# Mutating a minibinder against a putative pre-16S rRNA nuclease

## The starting design

The starting design was a 67-residue minibinder that laid its first strand alongside a strand of the target, a putative pre-16S rRNA nuclease from the Microgenomates group.

Target sequence, possibly one domain of the protein: MPVTLAFDIGLAHTGVAISYENKIAEGLTTIHTQNLDLLQQEIIDLVKRYQPDILVFGIPQKGPLPQHVGLLKNKLEATLSLPIILVNEDLSTRLATRAMIDANKGPRYRRLNNHQVAAASILQFYLDNLIE

Starting binder: MIPPRNVIIFFLDDPDDPGVFIMFKDDQKAHHLLFIPASELGDARTPREIFEKMRPVMEETVERARQ

Modelled complex:
């Protein structure tokens, strides 16, 4: 049963989510760096720790991030022998999830990490599109 | 029935309010968010254990949303 790590790569924050054989996605961690080389090393460290079978990167459609993700993928493919799948996350699902979280008030809901939520949503989108 | 792939678990590591968030899609693709305090998890620890223990709560949440 595959272990999958998914990444919501941003300029300063990268959310990380994981799914195991039961296909339940969970938020894992957030990487805080603007440095591509440090980001690459953090991803390598997560691969060593969790030994995934597949990496999934979400690709934003605008700004400098699509090139950033491409460079990171190329560097990681030179180092890792794992498939790195690029996905365009469904914007309507991302917006609905954000609206649902924002509708809840109180300090606990502010502790829900937006970057991990985005990464878990990317992962769920990937899993849903494997077989329709 | 809500399949595991429609479920996302987030652990809240807060000493003042420990617990888990469960985000899930129901069979009509509506999105739901629950918070379960750690005191209500019993001995469930893994996402699979939490999902199985909390399945009735998730189903009740869907039923209430449809009324």
């Amino acid at each position: 049963m595959p272990v999958t790590l998914a990444f919501d790569i941003g300029l300063a924050h990268t959310g990380v989510a994981i799914s195991y054989e039961n296909k339940i996605a969970e938020g894992l961690t957030t990487i805080h760096t603007q440095n591509l080389d440090l980001l690459q090393q953090e991803i390598i460290d997560l691969v060593k720790r969790y030994q995934p079978d597949i990496l999934v990167f979400g690709i934003p459609q605008k700004g400098p991030l699509p090139q950033h993700v491409g460079l990171l993928k190329n560097k990681l493919e030179a180092t890792l022998s794992l498939p790195i799948i690029l996905v365009n996350e469904d914007l309507s699902t991302r917006l609905a999830t954000r609206a649902m979280i924002d509708a809840n008030k109180g300090p606990r809901y502010r502790r829900l990490n937006n970057h991990q939520v985005a990464a878990a949503s990317i992962l769920q989108f990937y899993l849903d599109n494997l077989i329709e | 029935m809500i399949p595991p792939r429609n479920v996302i678990i987030f652990f809240l590591d807060d000493p003042d309010d420990p617990g888990v968030f469960i985000m899930f899609k129901d069979d009509q693709k509506a999105h739901h968010l629950l918070f379960i305090p750690a005191s209500e998890l019993g001995d469930a620890r893994t996402p699979r254990e939490i999902f199985e223990k909390m399945r009735p709560v998730m189903e009740e949440t869907v039923e209430r949303a449809r009324q």

Binder V7 and I9 made backbone hydrogen bonds to target A25, with I9 also bonding to target G27. Binder I8, F10, F21, M23 and L33 covered a largely hydrophobic, mostly helical surface. Salt bridges joined binder D14 to target R111, binder D17 to target R108, and binder R5 and K25 to target D128.

All structures and binding effects here were computed, not measured. Each variant was made from and compared with the parent, the best design up to that point. Below, residues belong to the binder unless marked as the target's.

## V7L+F10M+F21W

Predicted affinity was lower with V7L+F10M+F21W, and the starting design remained the parent. L7 preserved the strand pairing and W21 kept the neighbors of F21, but M10 no longer reached target A120. The N-terminal loop also lost backbone hydrogen bonds to target Q124, although L7 gained one. Methionine may have filled the phenylalanine's site less well, but its effect was not isolated.

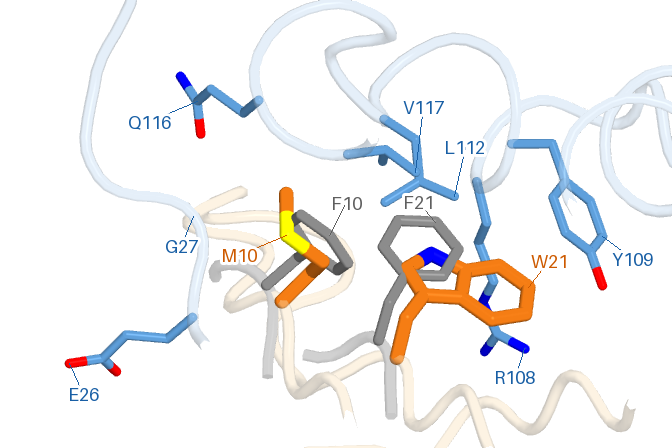
F10M and F21W near target R108, Y109, L112 and V117, with old side chains gray, new ones orange and target residues blue. Throughout, dashed lines are the polar contacts of just the one model drawn; only those that persist from model to model count as bonds in the text.

## D17F+F21V+R48K

D17F+F21V+R48K was predicted to weaken binding greatly, and the variant could not be placed reliably. In the parent, loop residue D17 paired with target R108, F21 on strand 2 lay against target R108, Y109 and L112, and helix residue R48 hydrogen-bonded to target N22. Removing the acid and shrinking the aromatic side chain were both plausible costs.

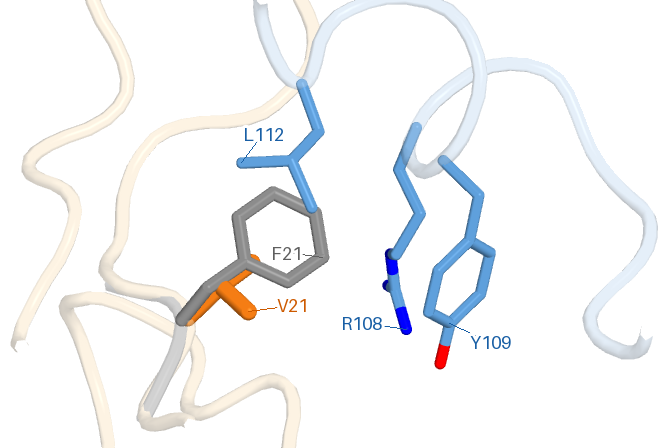
F21V overlaid on the parent's pose, beside target R108, Y109 and L112.

## I8E

Computed binding fell sharply with I8E, leaving no dependable model of the complex. I8 had sat on strand 1 against target A25, A120 and Q124. Glutamate would probably bury a charge there with no positive partner to offset the loss of water.

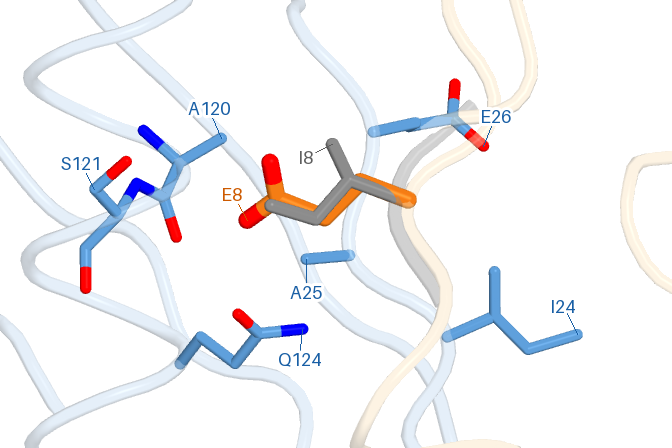
I8E overlaid on the parent's pose, near target A25, A120 and Q124.

## P4W+H31Y+F35Y

P4W+H31Y+F35Y was computed to be strongly unfavorable, and its binding geometry was uncertain. P4 had touched target I24, while H31 and F35 on strand 3 met target M100 and R108, respectively. Every replacement was larger, so crowding was a possible cause.

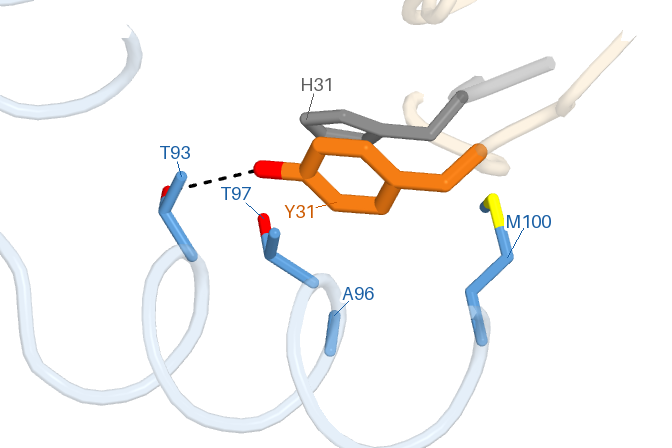
H31Y with target T93, A96, T97 and M100.

## P4T+I9N+F35R

P4T+I9N+F35R had much lower predicted affinity and no trustworthy placement. I9, like P4, had rested against target I24. Asparagine is polar and a poor strand former, so it may have undermined both that contact and the backbone pairing. R35 would also bring a positive charge close to target R108.

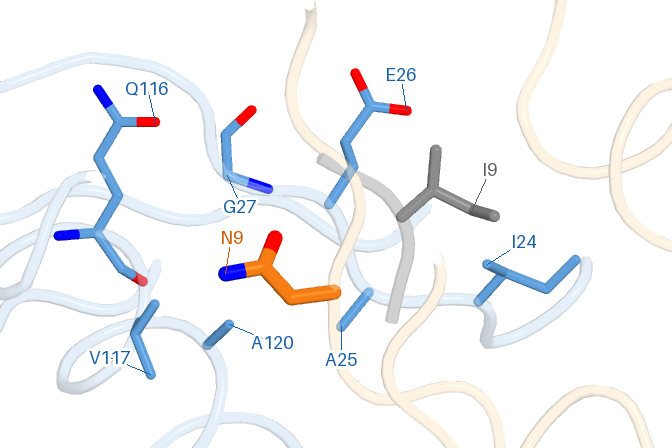
I9N overlaid on the parent's pose, along target I24, A25, E26 and G27.

## I8M

Computed binding rose sharply with I8M, and this variant became the parent. M8 kept contact with target A120 and Q124 and exchanged target A25 for S121. Nearby, N6 gained a hydrogen bond to target D128 and F11 met target E26, while P4 left target I24 and the loop lost its backbone bonds to target Q124. A flexible, unbranched side chain may have fitted against the helix more easily than isoleucine.

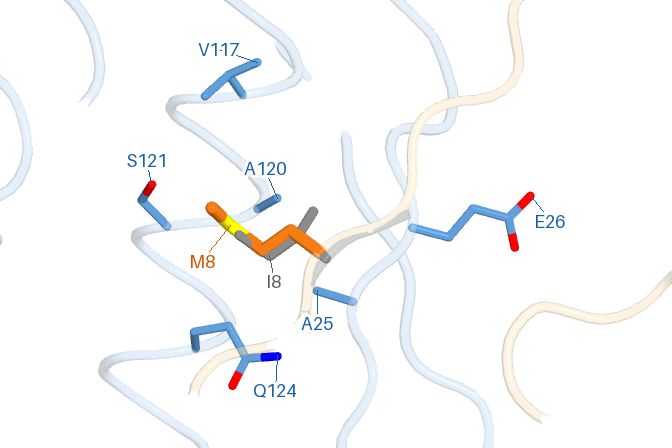
I8M among target A25, A120, S121 and Q124.

## K25R

K25R left predicted affinity essentially unchanged and was not kept. In this background, neither lysine nor arginine at this strand 2 position held a lasting contact with the target.

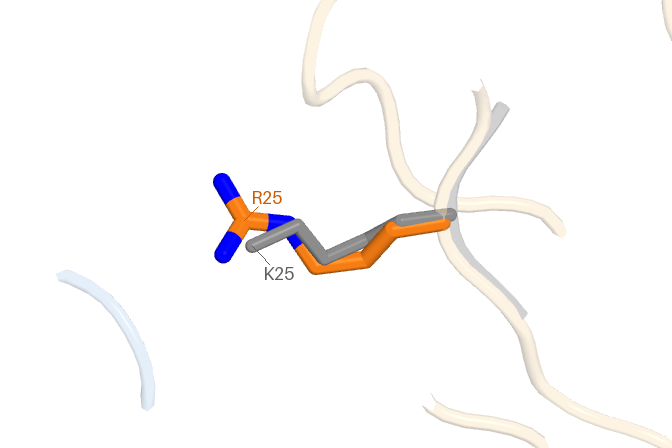
K25R, with no target residue near enough to draw.

## F21D+H32I+R48L

F21D+H32I+R48L was predicted to weaken binding severely, and no reliable complex emerged. H32 and R48 had only grazed the target, whereas F21 had lain against target R108, Y109 and L112. Replacing that ring with a small acid was the likeliest cause, though it was not tested alone.

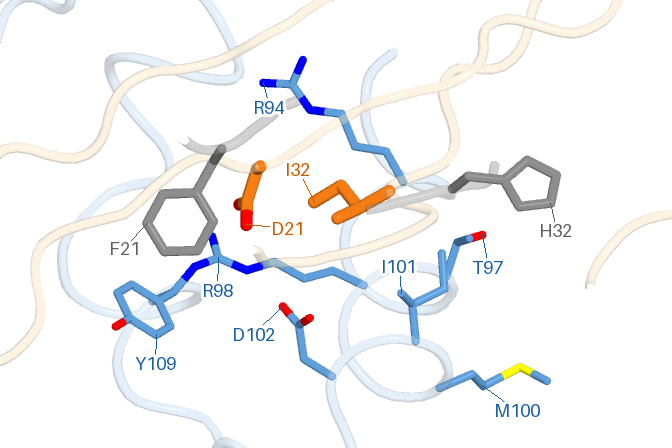
F21D and H32I with target T97, M100, I101 and Y109.

## M8S+F11W+P47A

Computed binding held about level with M8S+F11W+P47A, so the parent stayed. S8 gave up target A120 and S121 but touched target A25 and hydrogen-bonded to target Q124. W11 only brushed target E26, while A47 reached target I24 as well as E26. Position 8 thus appeared not to require a large hydrophobic residue, although the other mutations may have compensated.

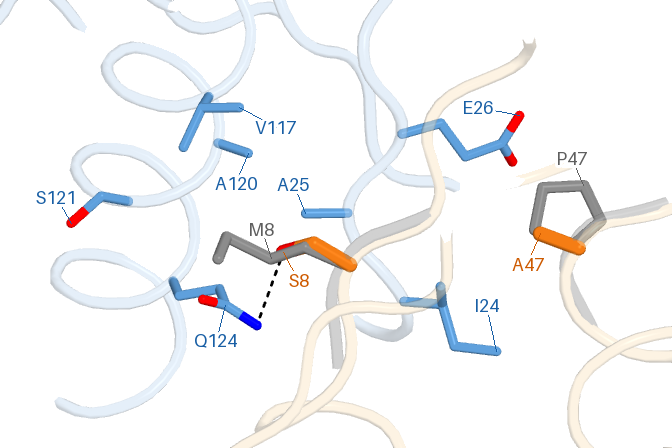
M8S and P47A near target I24, A25, E26 and Q124.

## M8S+L33M+F35W

Predicted affinity was far lower for M8S+L33M+F35W, whose position on the target was unresolved. L33 had nestled against target M100, I101 and Y109, and F35 against target R108. Because M8S had been tolerated in other company, suspicion fell on the strand 3 mutations.

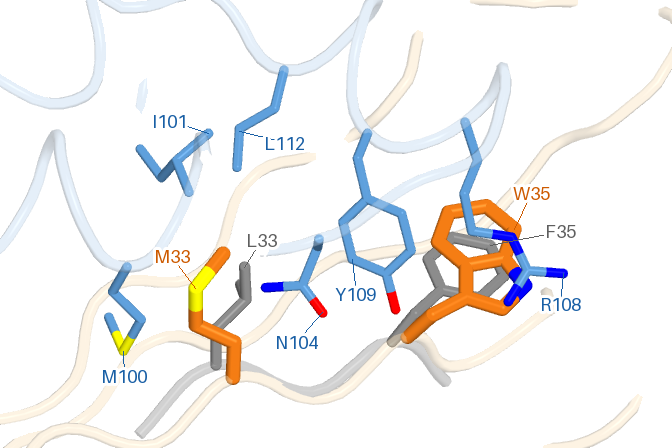
L33M and F35W overlaid on the parent's pose, facing target M100, I101, R108 and Y109.

## I9V+F10H+D14W

I9V+F10H+D14W was computed to be highly unfavorable and gave no credible docking geometry. It shortened I9 beside target I24, removed the acid paired with target R111, and put a polar ring where F10 had met target L112, V117 and A120. Any of these could have contributed.

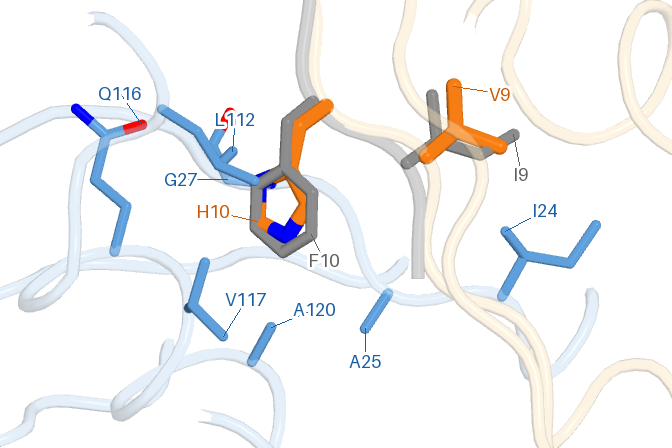
F10H and I9V overlaid on the parent's pose, near target I24, L112, V117 and A120.

## R5H+L33Q+F51L

With R5H+L33Q+F51L, computed binding went down steeply. H5 touched target K23 in place of the salt bridge to target D128, and Q33 lost target I101. L51 still met target I24, but V7 no longer did, and N6 lost its hydrogen bond to target D128. The missing charge pair and a polar amide on a hydrophobic patch probably both mattered.

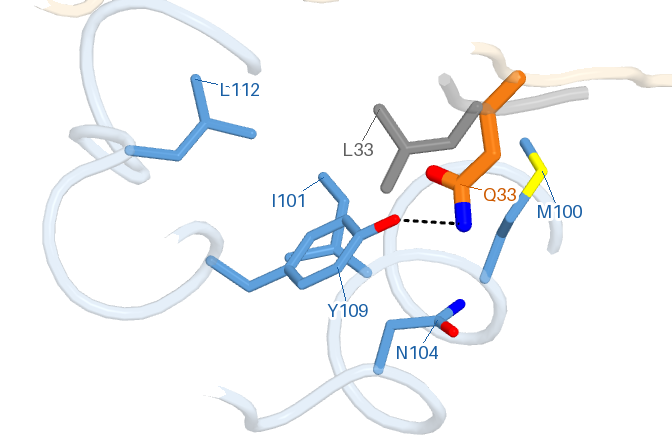
L33Q beside target M100, I101 and Y109.

## N6T+V7I+F51W

N6T+V7I+F51W was predicted to weaken binding. T6 lacked the hydrogen bond from N6 to target D128, and the backbone bond to target Q124 shifted from position 7 to position 6. I7 and W51 both stayed against target I24. These modest changes did not single out a cause.

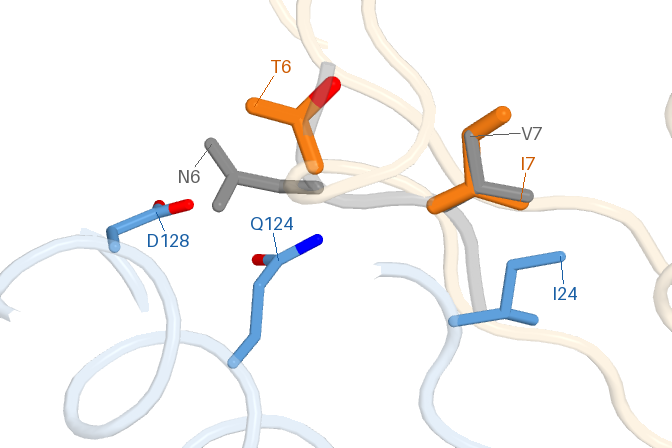
N6T and V7I with target I24, Q124 and D128.

## H31Q

H31Q made no appreciable difference to computed binding and was not carried forward. Glutamine leaned on target M100 as histidine had, suggesting that this contact did not need a ring.

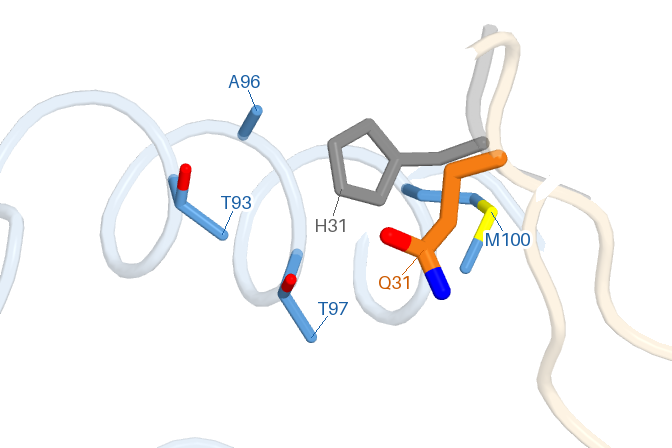
H31Q near target T93, A96, T97 and M100.

## M8P+L33P+F35Y

Predicted affinity dropped far below the parent's with M8P+L33P+F35Y, and the complex could not be modelled with confidence. M8, L33 and F35 had all contacted the target from strands. Proline lacks a backbone NH and restricts the chain's shape, so it probably disrupted strands 1 and 3.

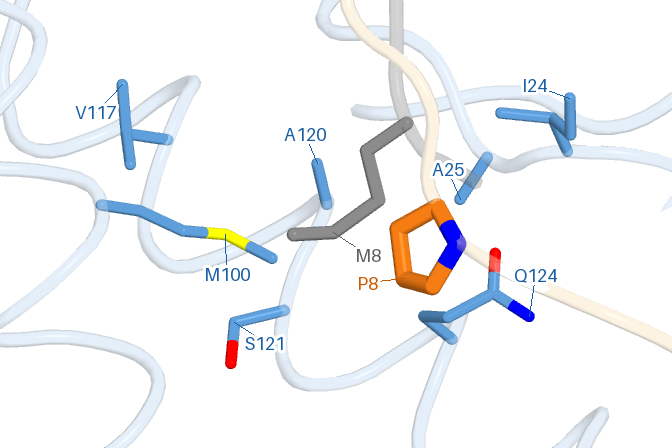
M8P with target A25, A120, S121 and Q124.

## R5W+P47K+F51Y

R5W+P47K+F51Y was computed to be very unfavorable, with no well-defined binding mode. Tryptophan could not replace the salt bridge from R5 to target D128. The helix mutations also added polarity where P47 had met target E26 and F51 had met target I24. Their separate costs were unknown.

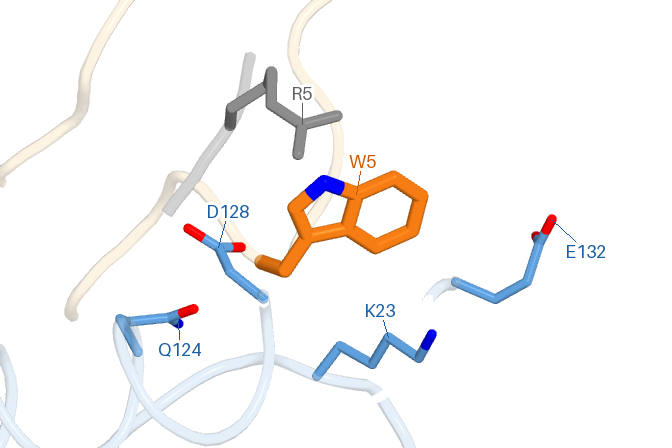
R5W overlaid on the parent's pose, near target K23, Q124 and D128.

## D17Y

D17Y was predicted to weaken binding drastically, and the binder had no convincing placement. Tyrosine removed the charge that had paired with target R108. As a single mutation, it suggested that this loop position depended on its acid, its small size or both.

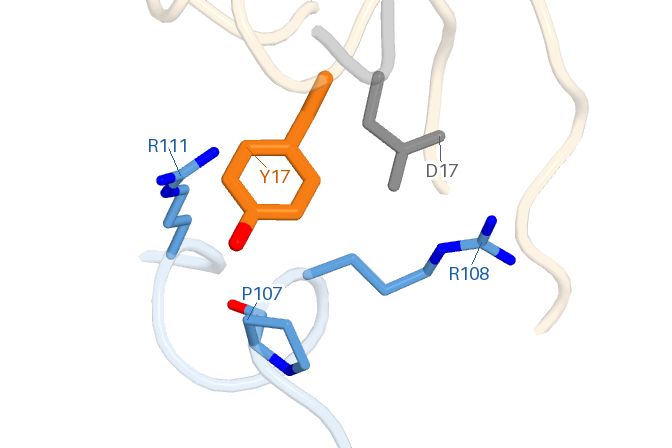
D17Y overlaid on the parent's pose, beside target P107, R108 and R111.

## D14E+K25R+R48M

Predicted affinity was higher with D14E+K25R+R48M, which became the parent. E14 kept the salt bridge to target R111, and M48 only skimmed target K23 and I24. R25 now lay against target Q124 and paired with target D128. R5 and N6 regained backbone bonds to target Q124, while V7 lost its own and N6 released target D128. The new salt bridge may have helped, but K25R alone had been neutral, so no single mutation could be credited.

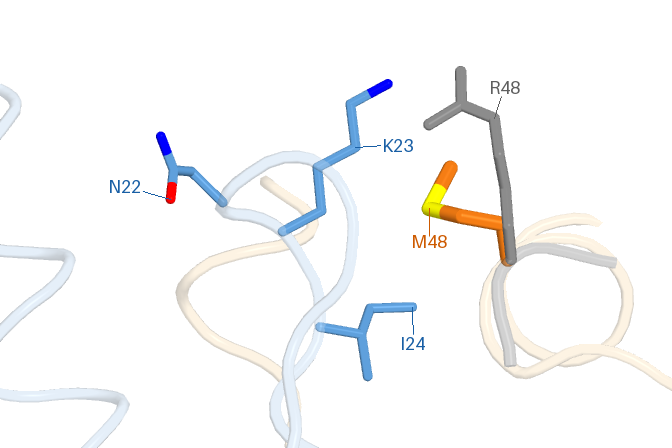
R48M near target N22, K23 and I24.

## H31Q on the updated parent

Computed binding was again about the same with H31Q, and the parent was retained. Either side chain contacted target M100, consistent with the earlier tolerance at this position.

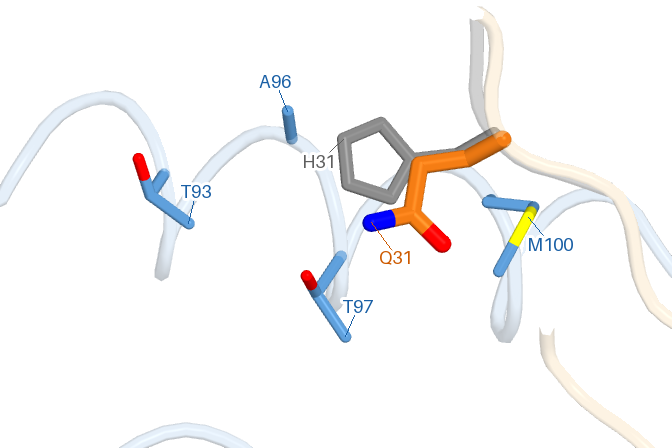
H31Q alongside target T93, A96, T97 and M100.

## The final design

The best design was I8M+D14E+K25R+R48M, with a confidently modelled interface and much higher predicted affinity than the start.

Final binder: MIPPRNVMIFFLDEPDDPGVFIMFRDDQKAHHLLFIPASELGDARTPMEIFEKMRPVMEETVERARQ

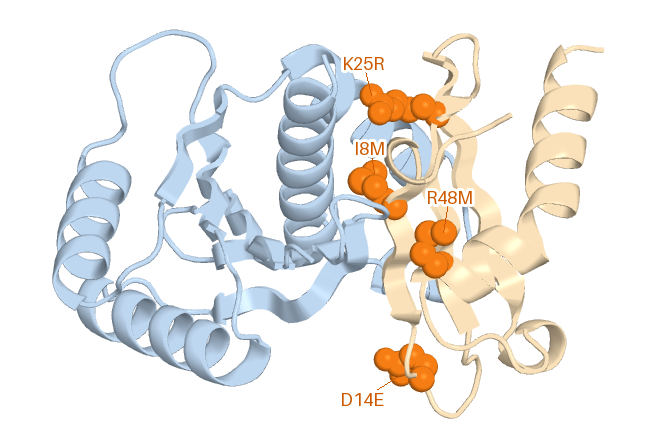
The final complex, with the target pale blue, the binder pale orange and side chains that differ from the start as orange spheres.

## What this target wants from a binder

The predictions favored an intact strand paired with target A25 and G27, with hydrophobic V7, I9 and F51 around target I24. At position 8, facing target A120, methionine gave the only gain traceable to a single mutation. Serine was tolerated there in one combination, whereas glutamate was strongly disfavored.

Across the hydrophobic face, the favored designs kept phenylalanine at 10, 21 and 35 and leucine at 33, although these were only ever changed alongside other residues. M23 shared that face but went untested, and position 31 accepted histidine or glutamine. Around it, the predictions favored complementary charges: aspartate at 17 for target R108, an acid at 14 for target R111, and arginine at 5 and possibly 25 near target Q124 and D128.

They argued against prolines in the strands, charged or polar replacements for I9, F10, F21 and L33, and aromatic residues in place of salt-bridge partners.